User: The target is an HTH arsR-type domain-containing protein: MADELEPAELAAVFGALSNPARLAIMQWLKDPSDFPPQLEPAEQVGVCLKHIQSRAGVSQSTASQYMAVLQRAHLVTSTKIGPWVHYKRNADYLDRLTETIKTDL

The starting minibinder is: MKEKILKRFKKIFDKAFNGAKDEIKKEYKENGIELTDREFEILKFLVLSFFSDEFEEYLDEEENQ

A model of the two together, with the target as the first chain:
Amino acid sequence: MADELEPAELAAVFGALSNPARLAIMQWLKDPSDFPPQLEPAEQVGVCLKHIQSRAGVSQSTASQYMAVLQRAHLVTSTKIGPWVHYKRNADYLDRLTETIKTDL
Amino acid sequence: MKEKILKRFKKIFDKAFNGAKDEIKKEYKENGIELTDREFEILKFLVLSFFSDEFEEYLDEEENQ
Repeated sequence: MADELEPAELAAVFGALSNPARLAIMQWLKDPSDFPPQLEPAEQVGVCLKHIQSRAGVSQSTASQYMAVLQRAHLVTSTKIGPWVHYKRNADYLDRLTETIKTDL
Repeated sequence: MKEKILKRFKKIFDKAFNGAKDEIKKEYKENGIELTDREFEILKFLVLSFFSDEFEEYLDEEENQ
């Protein structure tokens, strides 16, 4: 079972955050309620891509690309409701990352 | 205890982030940006700050249990 973090996995996580816009998105997702209202509760399903795109000031394709990079690194999870995709922080992975680093020290 | 763990984290972080340097520079170059060494260190600091905050929050929650 691959519960432990490999050096290459850590490098991929850090690489995913080495873009200022992607890093900002991760910070914004700490407080989903700071985004404009949406139909589905953001604390439960995540922030819709449209709100992330608007706040970042980028095209939809760029925002989608940013979220794909963050998701590939396991930093966010997505929930699709109808045609709408929502993203939230992957709290379980972030906790495991933190605990693994603490334990390996 | 908290300071000792954070110091160890920073050491591990620095090694791993430096190891990703070529891939990070490659991504920037593909977007038309030649990342300088100074800019790389600024990015490292920003990412370190993000994880330092996560670590402190995690450790504080553990102590308050």

Model: All structures and outcomes here are computed predictions, untested by experiment.

User: What happens to binding if we go with V47H/Y58K in the binder?

Model: It is predicted to weaken. Val47 rests against target Leu17, while Tyr58 touches target Thr98 and hydrogen-bonds to its neighbour Glu99. The variant has no reliable bound model. Histidine may be too polar beside leucine, but the two substitutions cannot be judged separately. The starting design remains the template, meaning the best so far.

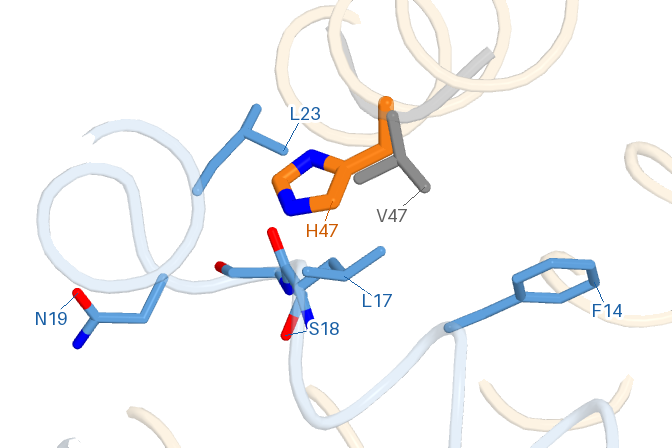
V47H laid onto the template's pose, with the old side chain gray, the new one orange, and target residues including Phe14, Leu17 and Leu23 blue. Each close-up shows one of several predicted models, with close polar atoms joined by dashes; the text goes by what most predictions agree on, which may be fewer bonds.

User: I'm worried I5N might wreck binding. Should I be?

Model: No, it seems to leave predicted binding alone. Ile5, in the binder's first helix, touches target Lys102 and Leu105, whereas asparagine makes no lasting contact. Those contacts apparently contribute little. The template keeps Ile5.

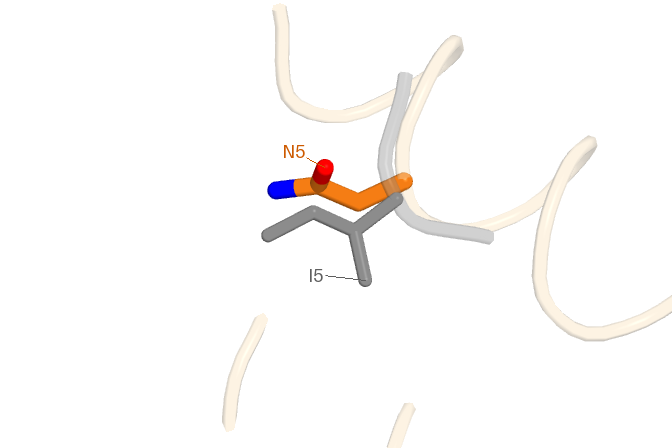
I5N with the old binder laid onto the new pose and no target residue near enough to draw.

User: Does Y28L/E62W cost us anything in binding?

Model: Yes, predicted binding drops, and no dependable pose emerges. Leucine lacks the hydroxyl that bonds Tyr28 to the backbone of target Ser18, and tryptophan cannot replace Glu62's salt bridge to target Lys102. Either loss could matter, and neither substitution is kept.

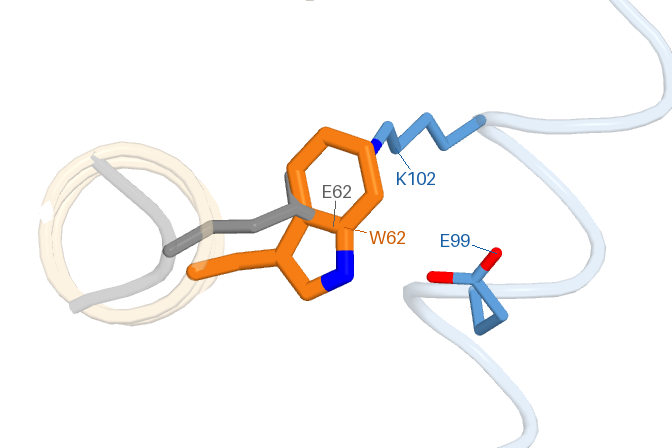
E62W laid onto the template's pose, beside target Glu99 and Lys102.

User: What happens with A20L/Y58K?

Model: Predicted binding improves greatly, and this becomes the template. Leu20 offers target Ala11 a larger nonpolar surface than alanine does. In the binder's second helix, Lys58 gives up the hydrogen bond to target Glu99 but keeps contact with Thr98 and forms a salt bridge with Asp95. Both fuller packing and charge pairing may help.

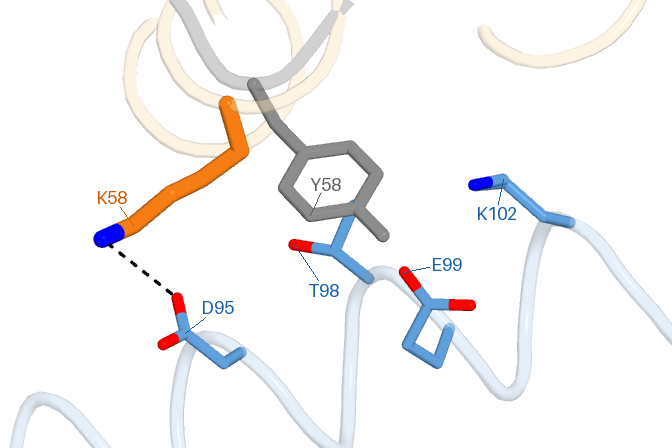
Y58K with target Asp95, Thr98, Glu99 and Lys102.

User: Should I worry about V47D?

Model: Yes, binding is predicted to worsen sharply, so Val47 stays. The variant cannot be placed reliably, but putting a carboxylate where valine meets target Leu17 would probably strip water from a charge without giving it a partner.

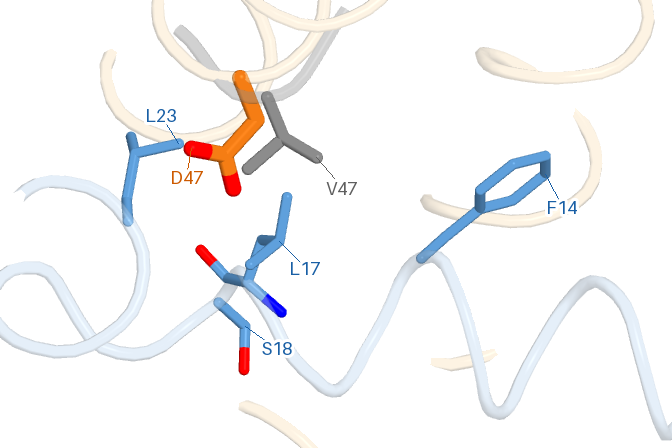
V47D laid onto the template's pose, near target Phe14, Leu17, Ser18 and Leu23.

User: Does V47R/K58Y cost us anything?

Model: Yes, the predicted loss is large, with no trustworthy pose. Arginine would bring bulk and charge up to target Leu17, while restoring Tyr58 removes the salt bridge to target Asp95. Both could contribute, and the template stands.

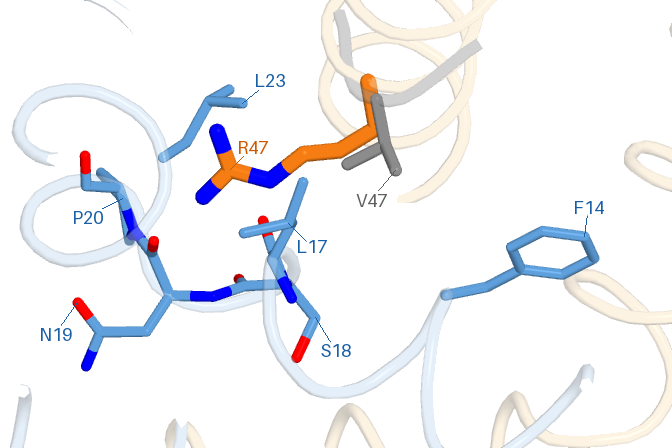
V47R laid onto the template's pose, near target Phe14, Leu17, Pro20 and Leu23.

User: What if we go with A16I?

Model: Modelled binding improves. Ala16, in the binder's first helix, reaches only target Phe14, while isoleucine also reaches Leu10 and Ala11. The larger side chain likely covers hydrophobic surface that alanine leaves open. Ile16 joins the template.

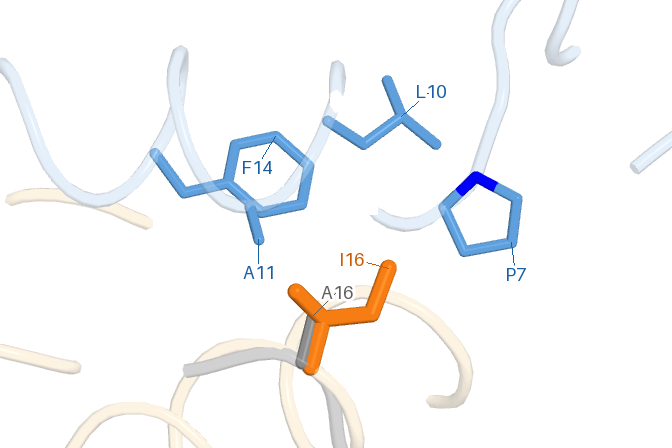
A16I with target Pro7, Leu10, Ala11 and Phe14.

User: I'm worried V47E might hurt binding. Should I be?

Model: Yes, binding is expected to be far weaker, and the bound arrangement is uncertain. Glutamate is longer than aspartate but presumably just as poorly suited to replace valine against target Leu17. The template retains Val47.

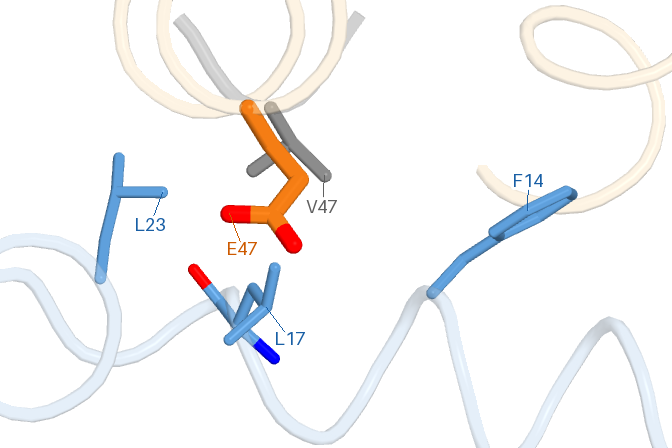
V47E laid onto the template's pose, near target Phe14, Leu17 and Leu23.

User: Is there a cost to F55I?

Model: No, predicted binding holds about level. Phe55, in the binder's second helix, meets target Leu97, Thr98 and Ile101, and isoleucine keeps the latter two. With a few contacts shifting elsewhere, a smaller hydrophobic side chain seems sufficient. This step leaves the template unchanged.

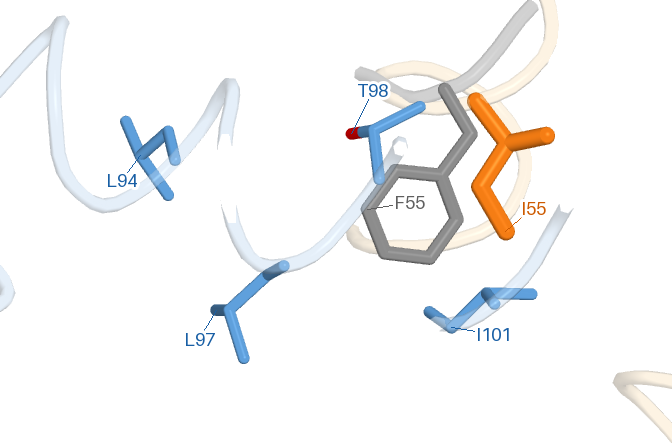
F55I with target Leu94, Leu97, Thr98 and Ile101.

User: What happens to binding with F13V/E62G?

Model: It is predicted to get much weaker. Val13 still touches target Phe14, but without an aromatic ring. Gly62 loses the salt bridge to target Lys102, although it also removes a like charge near target Glu99. Binder Leu59 loses its hold on target Thr98 and Lys102, perhaps because glycine loosens the helix. Either substitution could be responsible, and both are dropped.

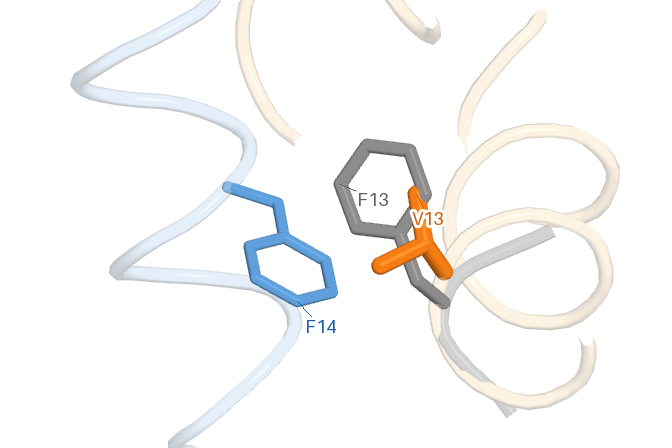
F13V beside target Phe14.

User: Is F51L cause for concern?

Model: No, the predictions say it should enhance binding. Leucine keeps Phe51's contacts with target Phe14 and Leu17 but gives up Val13. Meanwhile, binder Leu20 gains target Phe14, and binder Leu43 gains target Pro20. Less bulk here may let both helices settle more comfortably. The template takes Leu51.

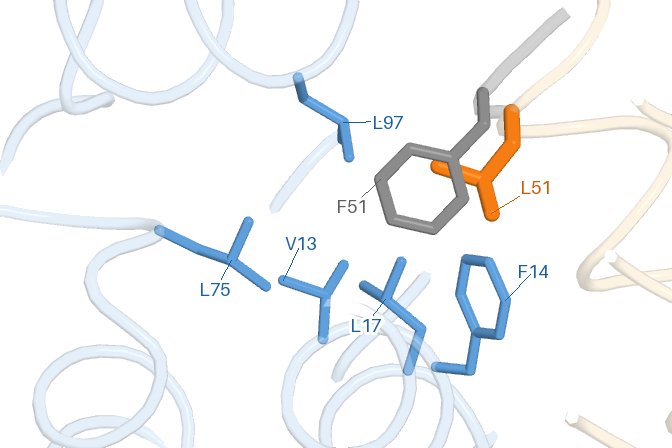
F51L with target Val13, Phe14, Leu17, Leu75 and Leu97.

User: Does F9M cost us any binding?

Model: Yes, computed binding falls. Phe9 spans target Phe14, Ile101 and Leu105, whereas methionine holds only Ile101, and binder Leu51 also loses target Leu17. A broad ring seems better at bridging these parts of the target than a flexible chain. Phe9 stays.

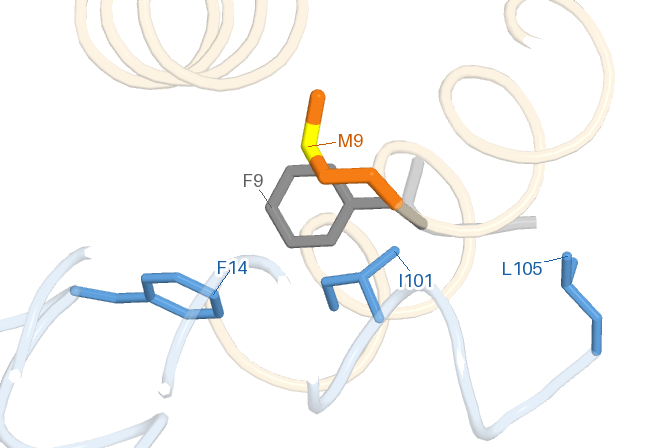
F9M with target Phe14, Ile101 and Leu105.

User: What does E57W do to binding?

Model: It weakens predicted binding greatly. Glu57 forms a salt bridge with target Lys30, while tryptophan finds no stable partner on the target. Charge pairing appears more useful here than hydrophobic bulk, so the template keeps Glu57.

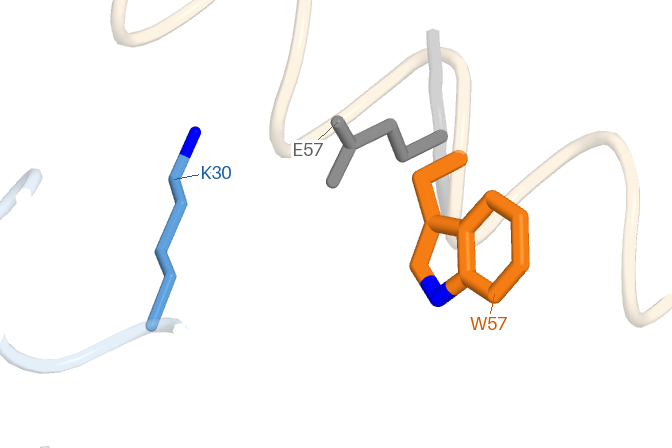
E57W beside target Lys30.

User: Should I be worried about L20M/E54W?

Model: Yes, binding is predicted to be far worse. Met20 preserves leucine's contacts with target Ala11 and Phe14. Trp54 lies against target Met26, Leu75, Arg89 and Leu94, but sacrifices Glu54's salt bridges to target Lys30 and Arg89. That sacrifice is a plausible cause, though this step does not isolate it. Neither substitution carries forward.

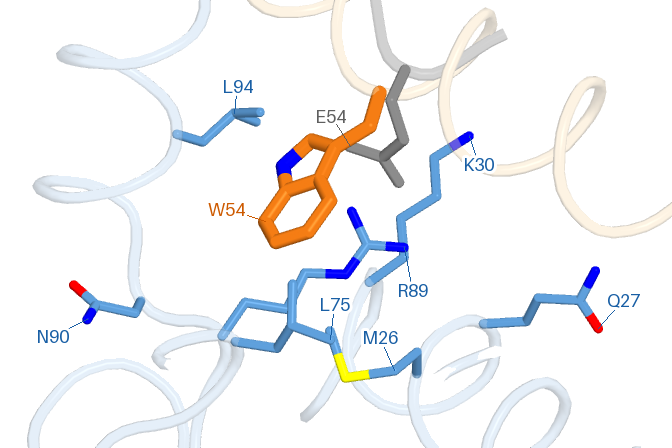
E54W with target residues including Met26, Lys30, Leu75, Arg89 and Leu94.

User: Do we lose anything with R8Y/F55I?

Model: No, we gain predicted binding, and both enter the template. Tyr8 gives up Arg8's hydrogen bond to the backbone of target Leu105 and rests against both Asp104 and Leu105. Ile55 touches target Leu97 and Thr98, losing Ile101, and binder Leu51 now reaches target Leu97. The earlier neutral result for F55I suggests the tyrosine ring helps, but the template has changed since, so the credit is uncertain.

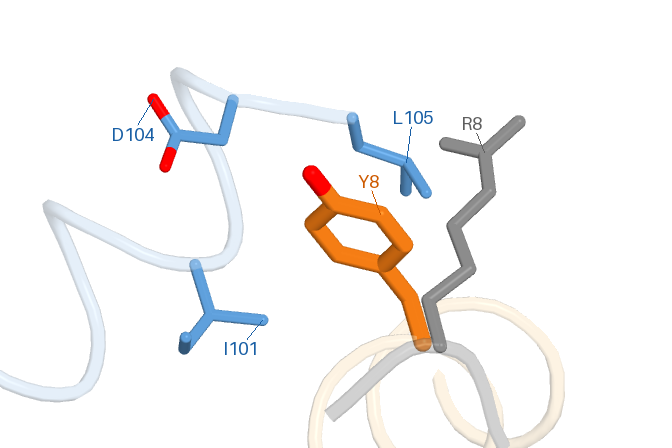
R8Y with target Ile101, Asp104 and Leu105.

User: What happens if we go with L43Y/F45D?

Model: Nothing really; predicted binding is roughly unchanged. Leu43 touches target Ser18 and Pro20, and tyrosine keeps Pro20. Binder position 45 makes no persistent target contact either way, which may be why it tolerates a charge. The template stays as it is.

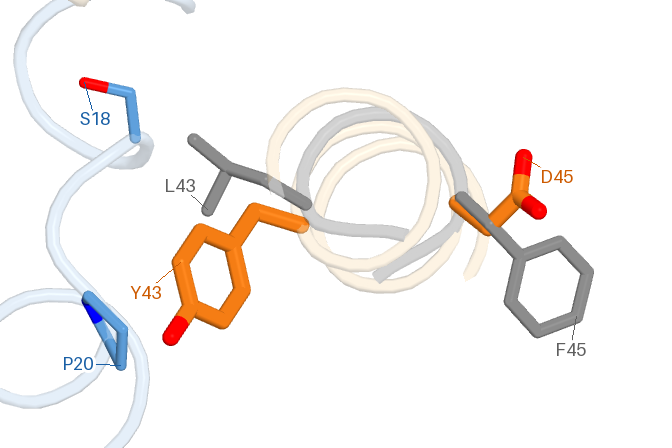
L43Y/F45D with target Ser18 and Pro20.

User: Could L46M/L51I wreck binding?

Model: No, modelled binding stays about the same. Met46 rests on target Leu23, which Leu46 only grazes, and Ile51 keeps leucine's contacts with target Phe14, Leu17 and Leu97. These similar hydrophobic residues seem interchangeable, though it is unclear why the added contact brings no gain. Neither is adopted.

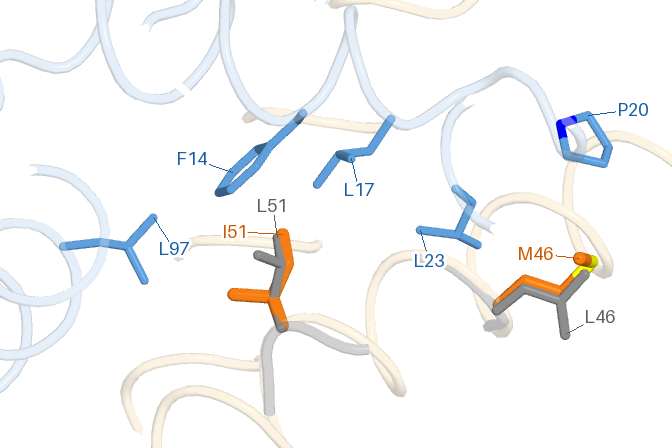
L46M/L51I with target Phe14, Leu17, Pro20, Leu23 and Leu97.

User: Does K4F cost us anything?

Model: No cost is predicted; binding holds. Lysine and phenylalanine both touch target Leu105, and the ring apparently adds little at this end of the binder. The template keeps Lys4.

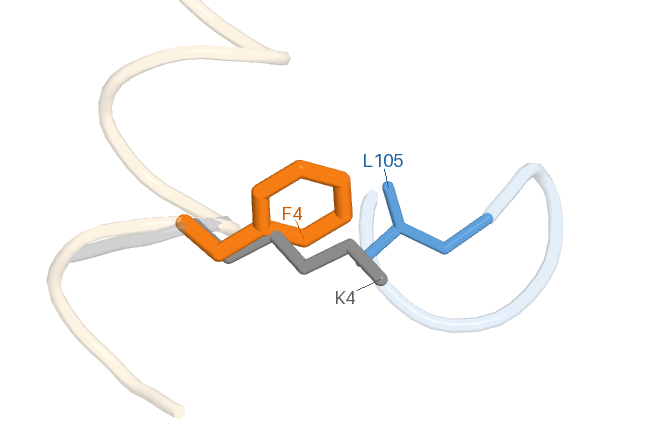
K4F beside target Leu105.

User: Which design comes out best overall?

Model: The one carrying R8Y/A16I/A20L/F51L/F55I/Y58K, which has a confidently modelled interface and is predicted to bind far better than the start: MKEKILKYFKKIFDKIFNGLKDEIKKEYKENGIELTDREFEILKFLVLSFLSDEIEEKLDEEENQ

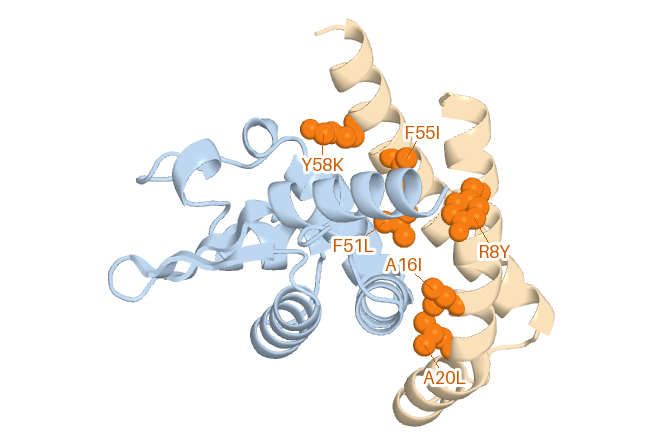
The whole final complex, target pale blue and binder pale orange, with side chains that differ from the start as orange spheres.

User: What does this target want from a binder?

Model: The predictions favor well-fitted hydrophobic side chains over target Ala11, Phe14 and Leu17. On the binder, that means a ring at Phe9, isoleucine over alanine at 16, valine at 47, and leucine or isoleucine at 51. Leu20 and Phe13 also belong to this surface, though their support comes from paired substitutions.

Around that core, they favor complementary charges, most clearly binder Glu57 against target Lys30. Paired steps also support binder Glu54 facing target Lys30 and Arg89, Lys58 facing target Asp95, and Glu62 facing target Lys102, along with Tyr8 beside target Leu105 and Tyr28 bonding to target Ser18.

Binder positions 4, 5, 43, 45, 46 and 55 appear to tolerate the substitutions tried. The predictions argue against charged or polar residues at 47, giving up the ring at 9, and trading salt bridges for bulky tryptophans.